# Fitting a minibinder around a helix of an SRPBCC protein

The starting design is an 88-residue helical minibinder that cradles one helix of its target, an SRPBCC family protein from Actinomycetes. All structures and outcomes here are computed predictions, untested at the bench.

Target: MITVEHVAAYPAAPEAVFAVLADLERHPDWQADVLSAHVDGPVRQDATVTQVRKVMGKRAEITLTVAELVPGERLVLRTAPGTRPGVTQRYTVTADGPGSRVEFRLELDGVPKLAEHLVRAQLGKQVPLLFDRLGALVAAR

Starting binder: SEEDEGETPEERERKLAAAKRFVARMKRALAKGDPDRYFDENPEAYEEFERNNQRDAERIMDSSELREIFMRALATGDWDEAERRLEQ

Binder residues M26, L30, P35 and F49 gather around target L114, while F22, I60, M61, F70 and L74 surround target L118. The binder's third helix runs past target H117, and its fourth reaches target M56. Salt bridges link binder D40 to target K113, and binder E3 and D62 to target K125. Throughout, M56 and residues numbered above 100 are the target's; all others are the binder's.

## Beside the target's histidine

Problem: What's the predicted effect of N53H on binding?

Solution: Positive, and strongly so. In helix 3, asparagine only grazes target H117, whereas histidine rests against it, probably because a ring offers a broader surface. Neighbouring Q54 also gains a hydrogen bond to target R120, and contacts shift around K113. N53H is carried forward.

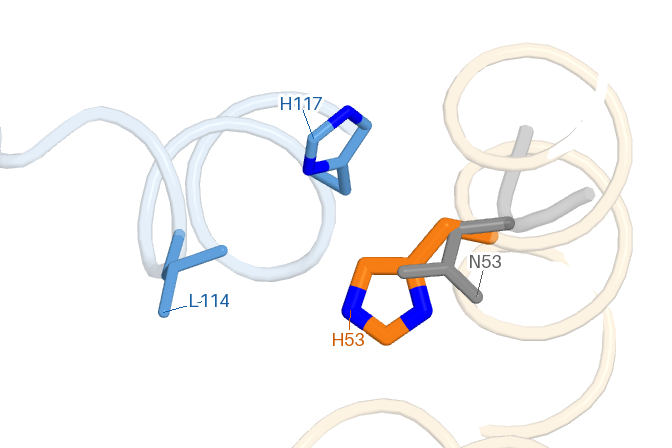
N53H near target L114 and H117, with the old side chain gray, the new one orange and target residues blue. Only one of the repeated predictions is pictured each time, with dashes for its possible hydrogen bonds; only those that persist from model to model count as bonds in the text.

Problem: Is the Y46W mutant worth pursuing for binding?

Solution: Yes, it is predicted to bind better. Tyrosine in helix 3 lies against target K113. Tryptophan keeps that contact and reaches H117 too, suggesting that its larger ring system bridges them. Binder Q54 gains a hydrogen bond to the H117 backbone, although D36 loses contact with K113. Y46W joins the running best.

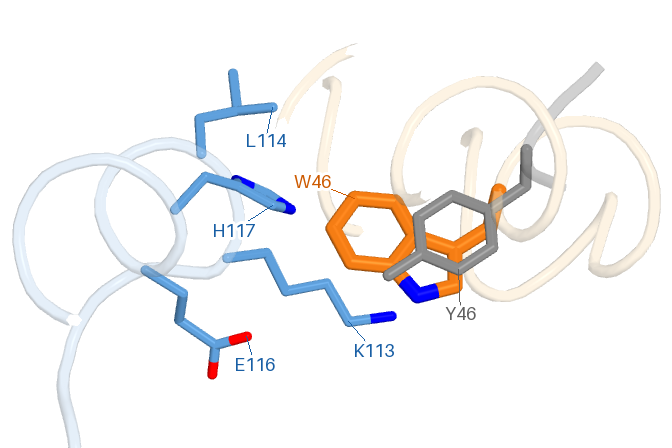
Y46W with target K113, L114, E116 and H117.

## Around target L118

Problem: After F22H, does the binder bind more or less avidly?

Solution: Far less avidly, the prediction says. Both rings touch target L118 from helix 1, but histidine is smaller and more polar, likely a poorer partner for leucine. Binder Q54 loses its bond to the H117 backbone, and new contacts with K113 and E116 apparently fail to compensate. F22 stays.

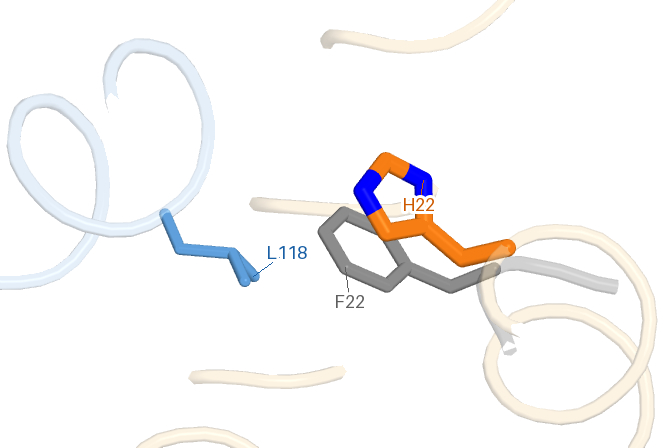
F22H beside target L118.

Problem: Does A57V give this binder better affinity than the running best has?

Solution: No, much poorer predicted affinity. In the running best, this helix 3 alanine nestles against target H117 and L118; valine touches only H117. Binder Q54 loses its hydrogen bonds to H117 and R120, and I60 parts from L118. The branched side chain may be wedging the helices apart, and the edit is dropped.

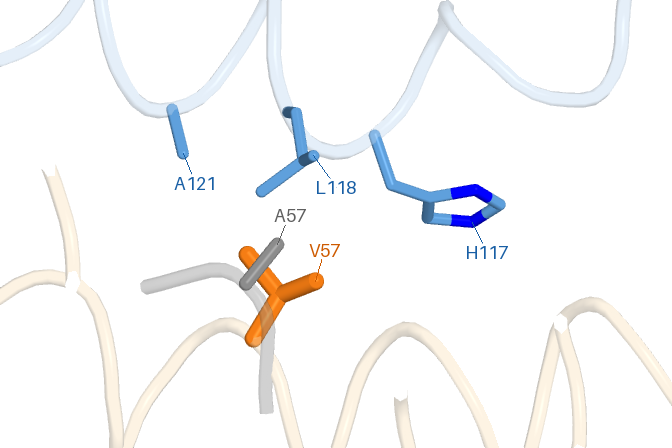
A57V facing target H117, L118 and A121.

Problem: Suppose F70L were introduced. What would happen to binding?

Solution: It would be expected to weaken. Leucine still meets target L118 from helix 4, but the surrounding packing changes: binder I60 loses L118, M71 gains it, and L74 reaches target M56. The broader phenylalanine may fill this space better, and it is retained.

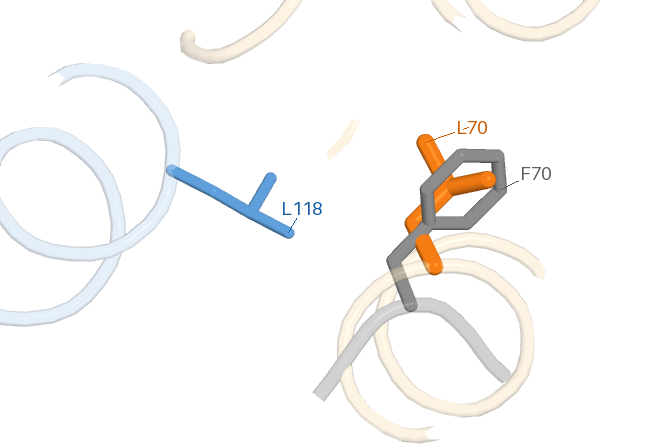
F70L next to target L118.

Problem: Would A57I be a step backward?

Solution: Yes, predicted binding worsens sharply. Isoleucine keeps alanine's contacts with target H117 and L118, yet the Q54 hydrogen bonds and the I60 contact vanish, just as with valine. Together, these mutants suggest there is too little room for a branched side chain. A57 stays.

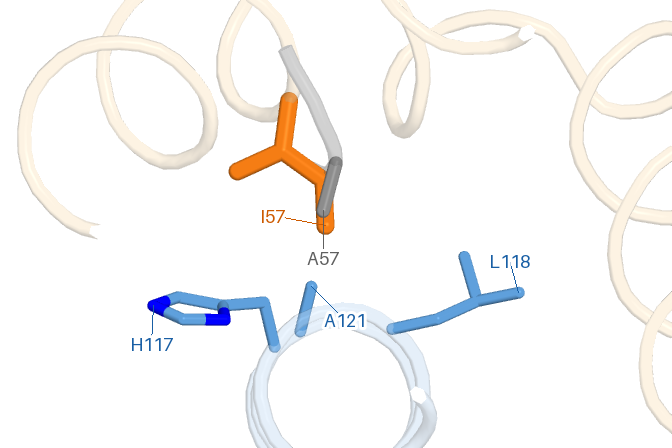
A57I with target H117, L118 and A121.

Problem: What's the modelled effect of M61I on binding?

Solution: Neutral. Like methionine, isoleucine in helix 3 covers target L118, A121 and Q122, and it adds K125. Binder D62 gains a salt bridge to K125, while I60 loses L118 and M71 loses target M56. The exchange looks roughly even, so the running best keeps M61.

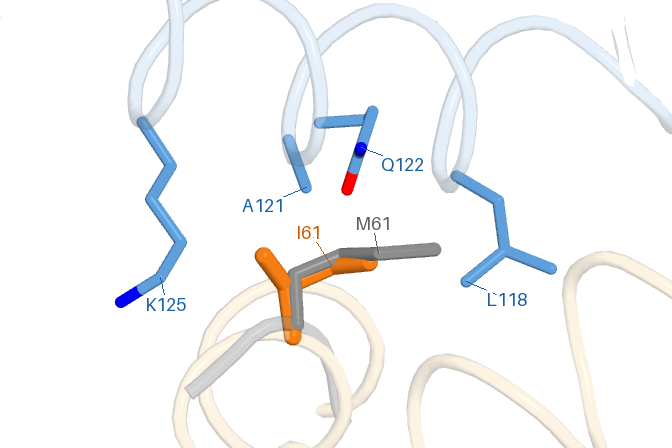
M61I among target L118, A121, Q122 and K125.

## The backbone at target L114

Problem: Is M26Q worth pursuing for binding?

Solution: Yes, modelled binding improves. Methionine in helix 1 leans on target L114, whereas glutamine hydrogen-bonds to that residue's backbone. Even a hydrophobic residue has polar backbone atoms, and an amide of similar reach to methionine seems well placed to use them. Binder Q54 also settles against R120, and W79 against L118. M26Q is carried forward.

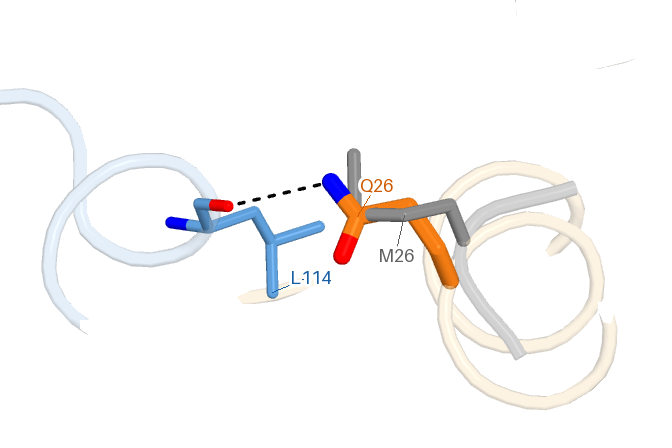
M26Q beside target L114.

## The edge of the interface

Problem: With E58P, does the binder hold the target more or less avidly?

Solution: Much less avidly, by prediction. Either residue only brushes target A121, but proline lacks the backbone hydrogen that a helix relies on. It may distort helix 3, which would explain why Q54 loses its hold on H117 and its hydrogen bond to R120. The edit is discarded.

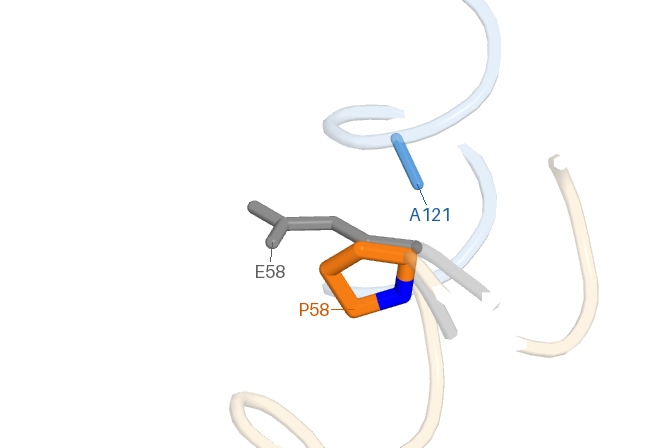
E58P near target A121.

Problem: Does E3M improve on the affinity of the running best?

Solution: No, computed affinity is about equal. The loop glutamate forms a salt bridge with target K125, while methionine finds no lasting contact. A bridge from a presumably mobile, water-exposed loop may be worth little. E3 remains.

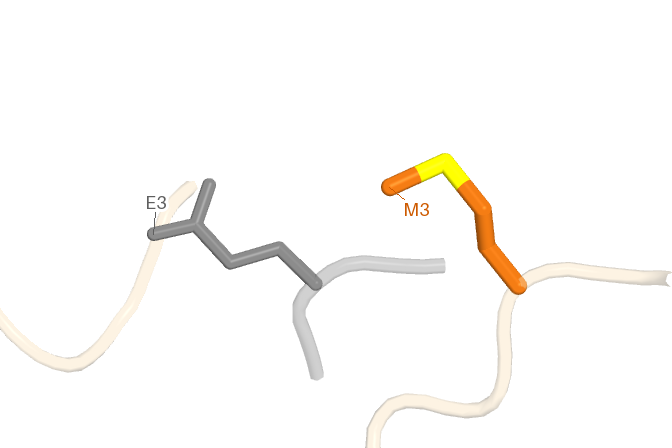
E3M, with the old binder overlaid on the new pose and no target residue near enough to draw.

## Along the target helix

Problem: Suppose the binder carried F22M. What would happen to binding?

Solution: It is predicted to weaken greatly. Phenylalanine sits against target L118, but the methionine mutant cannot be placed reliably, so its contacts offer no explanation. Losing a rigid ring is one plausible cause. F22 is kept.

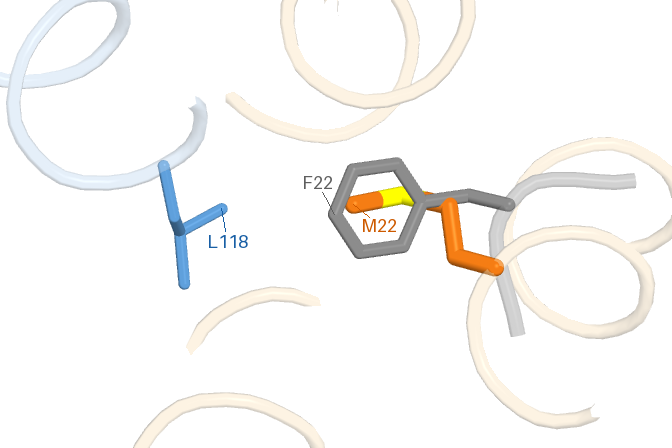
F22M with target L118.

Problem: Would F22Y set this binder back?

Solution: No, the prediction is more like standing still. Tyrosine touches target L118 as phenylalanine does. Set beside histidine and methionine, this suggests that the position needs a six-membered aromatic ring and tolerates an added hydroxyl. The running best is unchanged.

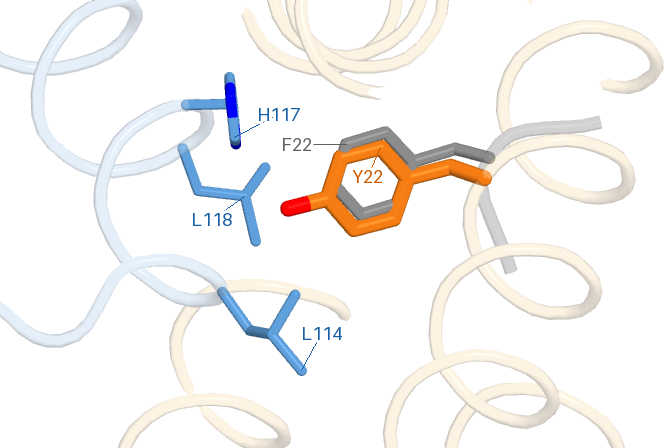
F22Y near target L114, H117 and L118.

Problem: What's the expected effect of E50V on binding?

Solution: Negative, by a wide margin. Glutamate in helix 3 lies close to target E116, another negative charge, while valine merely skims H117. Removing repulsion ought to help, so the contacts don't explain this result. Valine's weaker tendency to form helices might contribute. E50 stays.

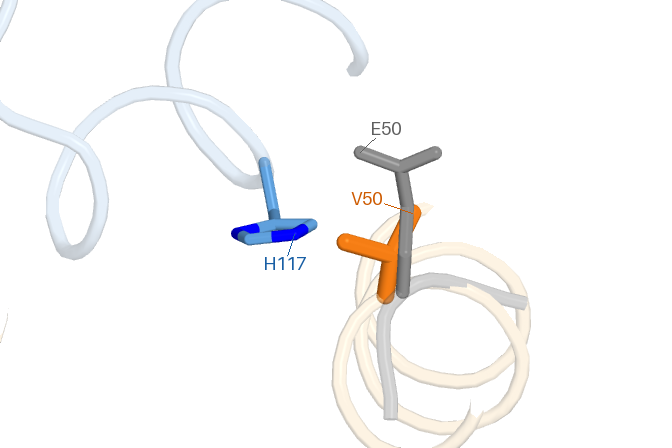
E50V beside target H117.

Problem: Is the M61Q mutant worth pursuing?

Solution: No, it is predicted to bind far worse. Glutamine retains methionine's contacts with target A121 and Q122 but gives up L118, as does binder W79. Since isoleucine is tolerated, the likely trouble is a polar amide where L118 needs nonpolar cover. The edit is left behind.

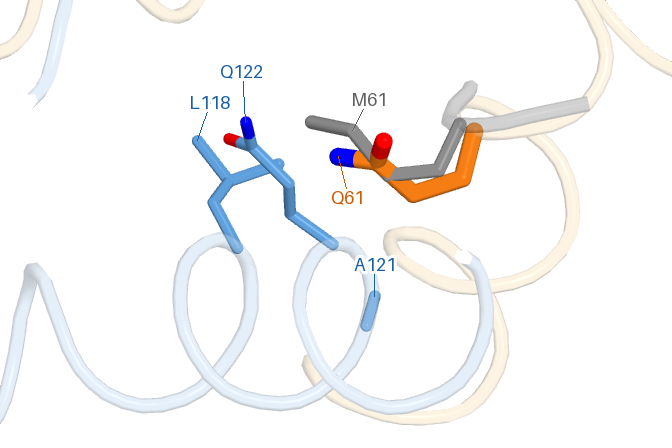
M61Q facing target L118, A121 and Q122.

Problem: After Q26W, is binding more or less avid?

Solution: Far less avid in the model. Tryptophan presses against target L114 and A115 but forfeits glutamine's hydrogen bond to the L114 backbone. Its bulk may also shift the interface: binder Q54 loses its bond to the H117 backbone and its packing against R120, and W79 leaves L118. Q26 stays.

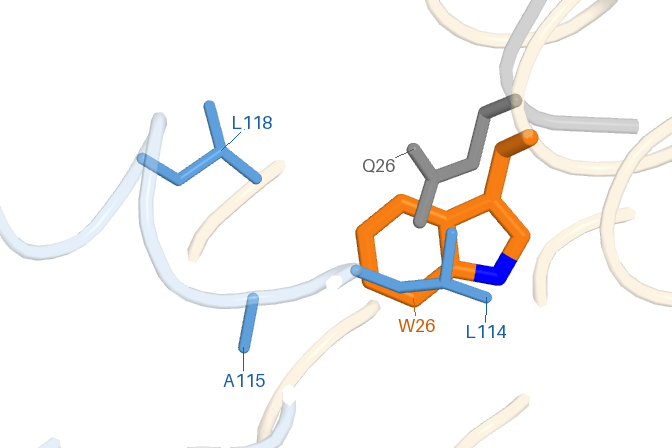
Q26W with target L114, A115 and L118.

Problem: Does M61D give better affinity than the running best has?

Solution: No, far poorer computed affinity. Aspartate still touches target A121 and gains a salt bridge and, through its own backbone, a hydrogen bond to K125. However, it abandons L118 and Q122, and binder W79 loses L118 too. As with glutamine, lost hydrophobic contact seems to dominate. M61 is retained.

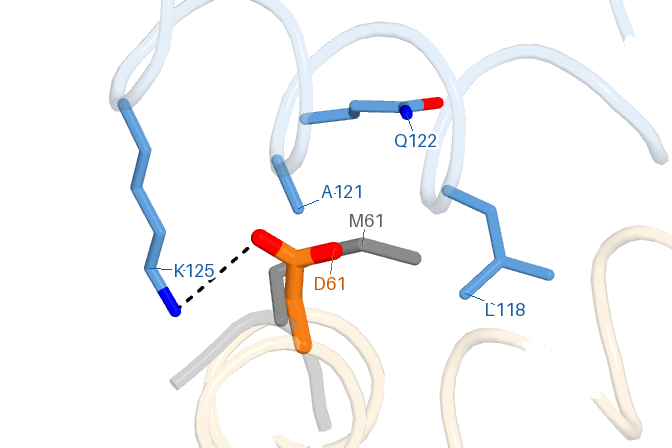
M61D among target L118, A121, Q122 and K125.

## The whole interface

The best design overall: SEEDEGETPEERERKLAAAKRFVARQKRALAKGDPDRYFDENPEAWEEFERNHQRDAERIMDSSELREIFMRALATGDWDEAERRLEQ

It carries M26Q/Y46W/N53H and is predicted to bind far better than the start, with a confidently modelled interface.

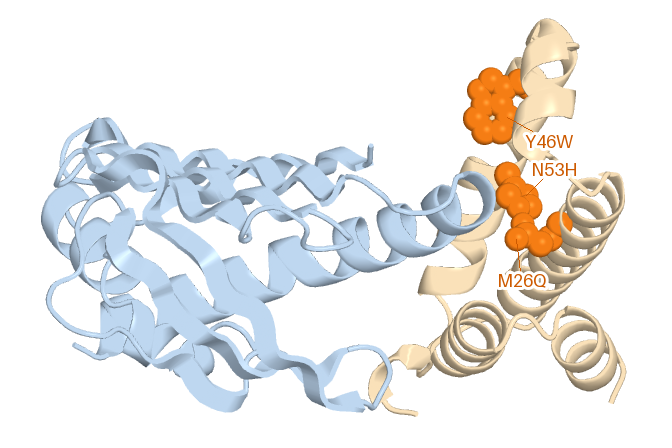
The final complex, with the target pale blue, the binder pale orange and the M26Q/Y46W/N53H side chains as orange spheres.

The predictions favor a hydrophobic cradle for target L114 and L118. Around L118, that means phenylalanine or tyrosine at binder position 22, methionine or isoleucine at 61, and phenylalanine over leucine at 70. Around target H117, they favor rings, tryptophan at 46 and histidine at 53, with a small alanine at 57.

They also favor glutamines that reach the target's backbone: Q26 for L114, and probably Q54 for H117, although no mutant tests position 54 directly. The loop salt bridge from E3 appears dispensable.

The edits to avoid, on these predictions, are histidine or methionine at 22, bulky tryptophan at 26, valine at 50, branched side chains at 57 and proline at 58. Polar side chains at 61 are disfavored too, even when they offer a new salt bridge in exchange for contact with target L118.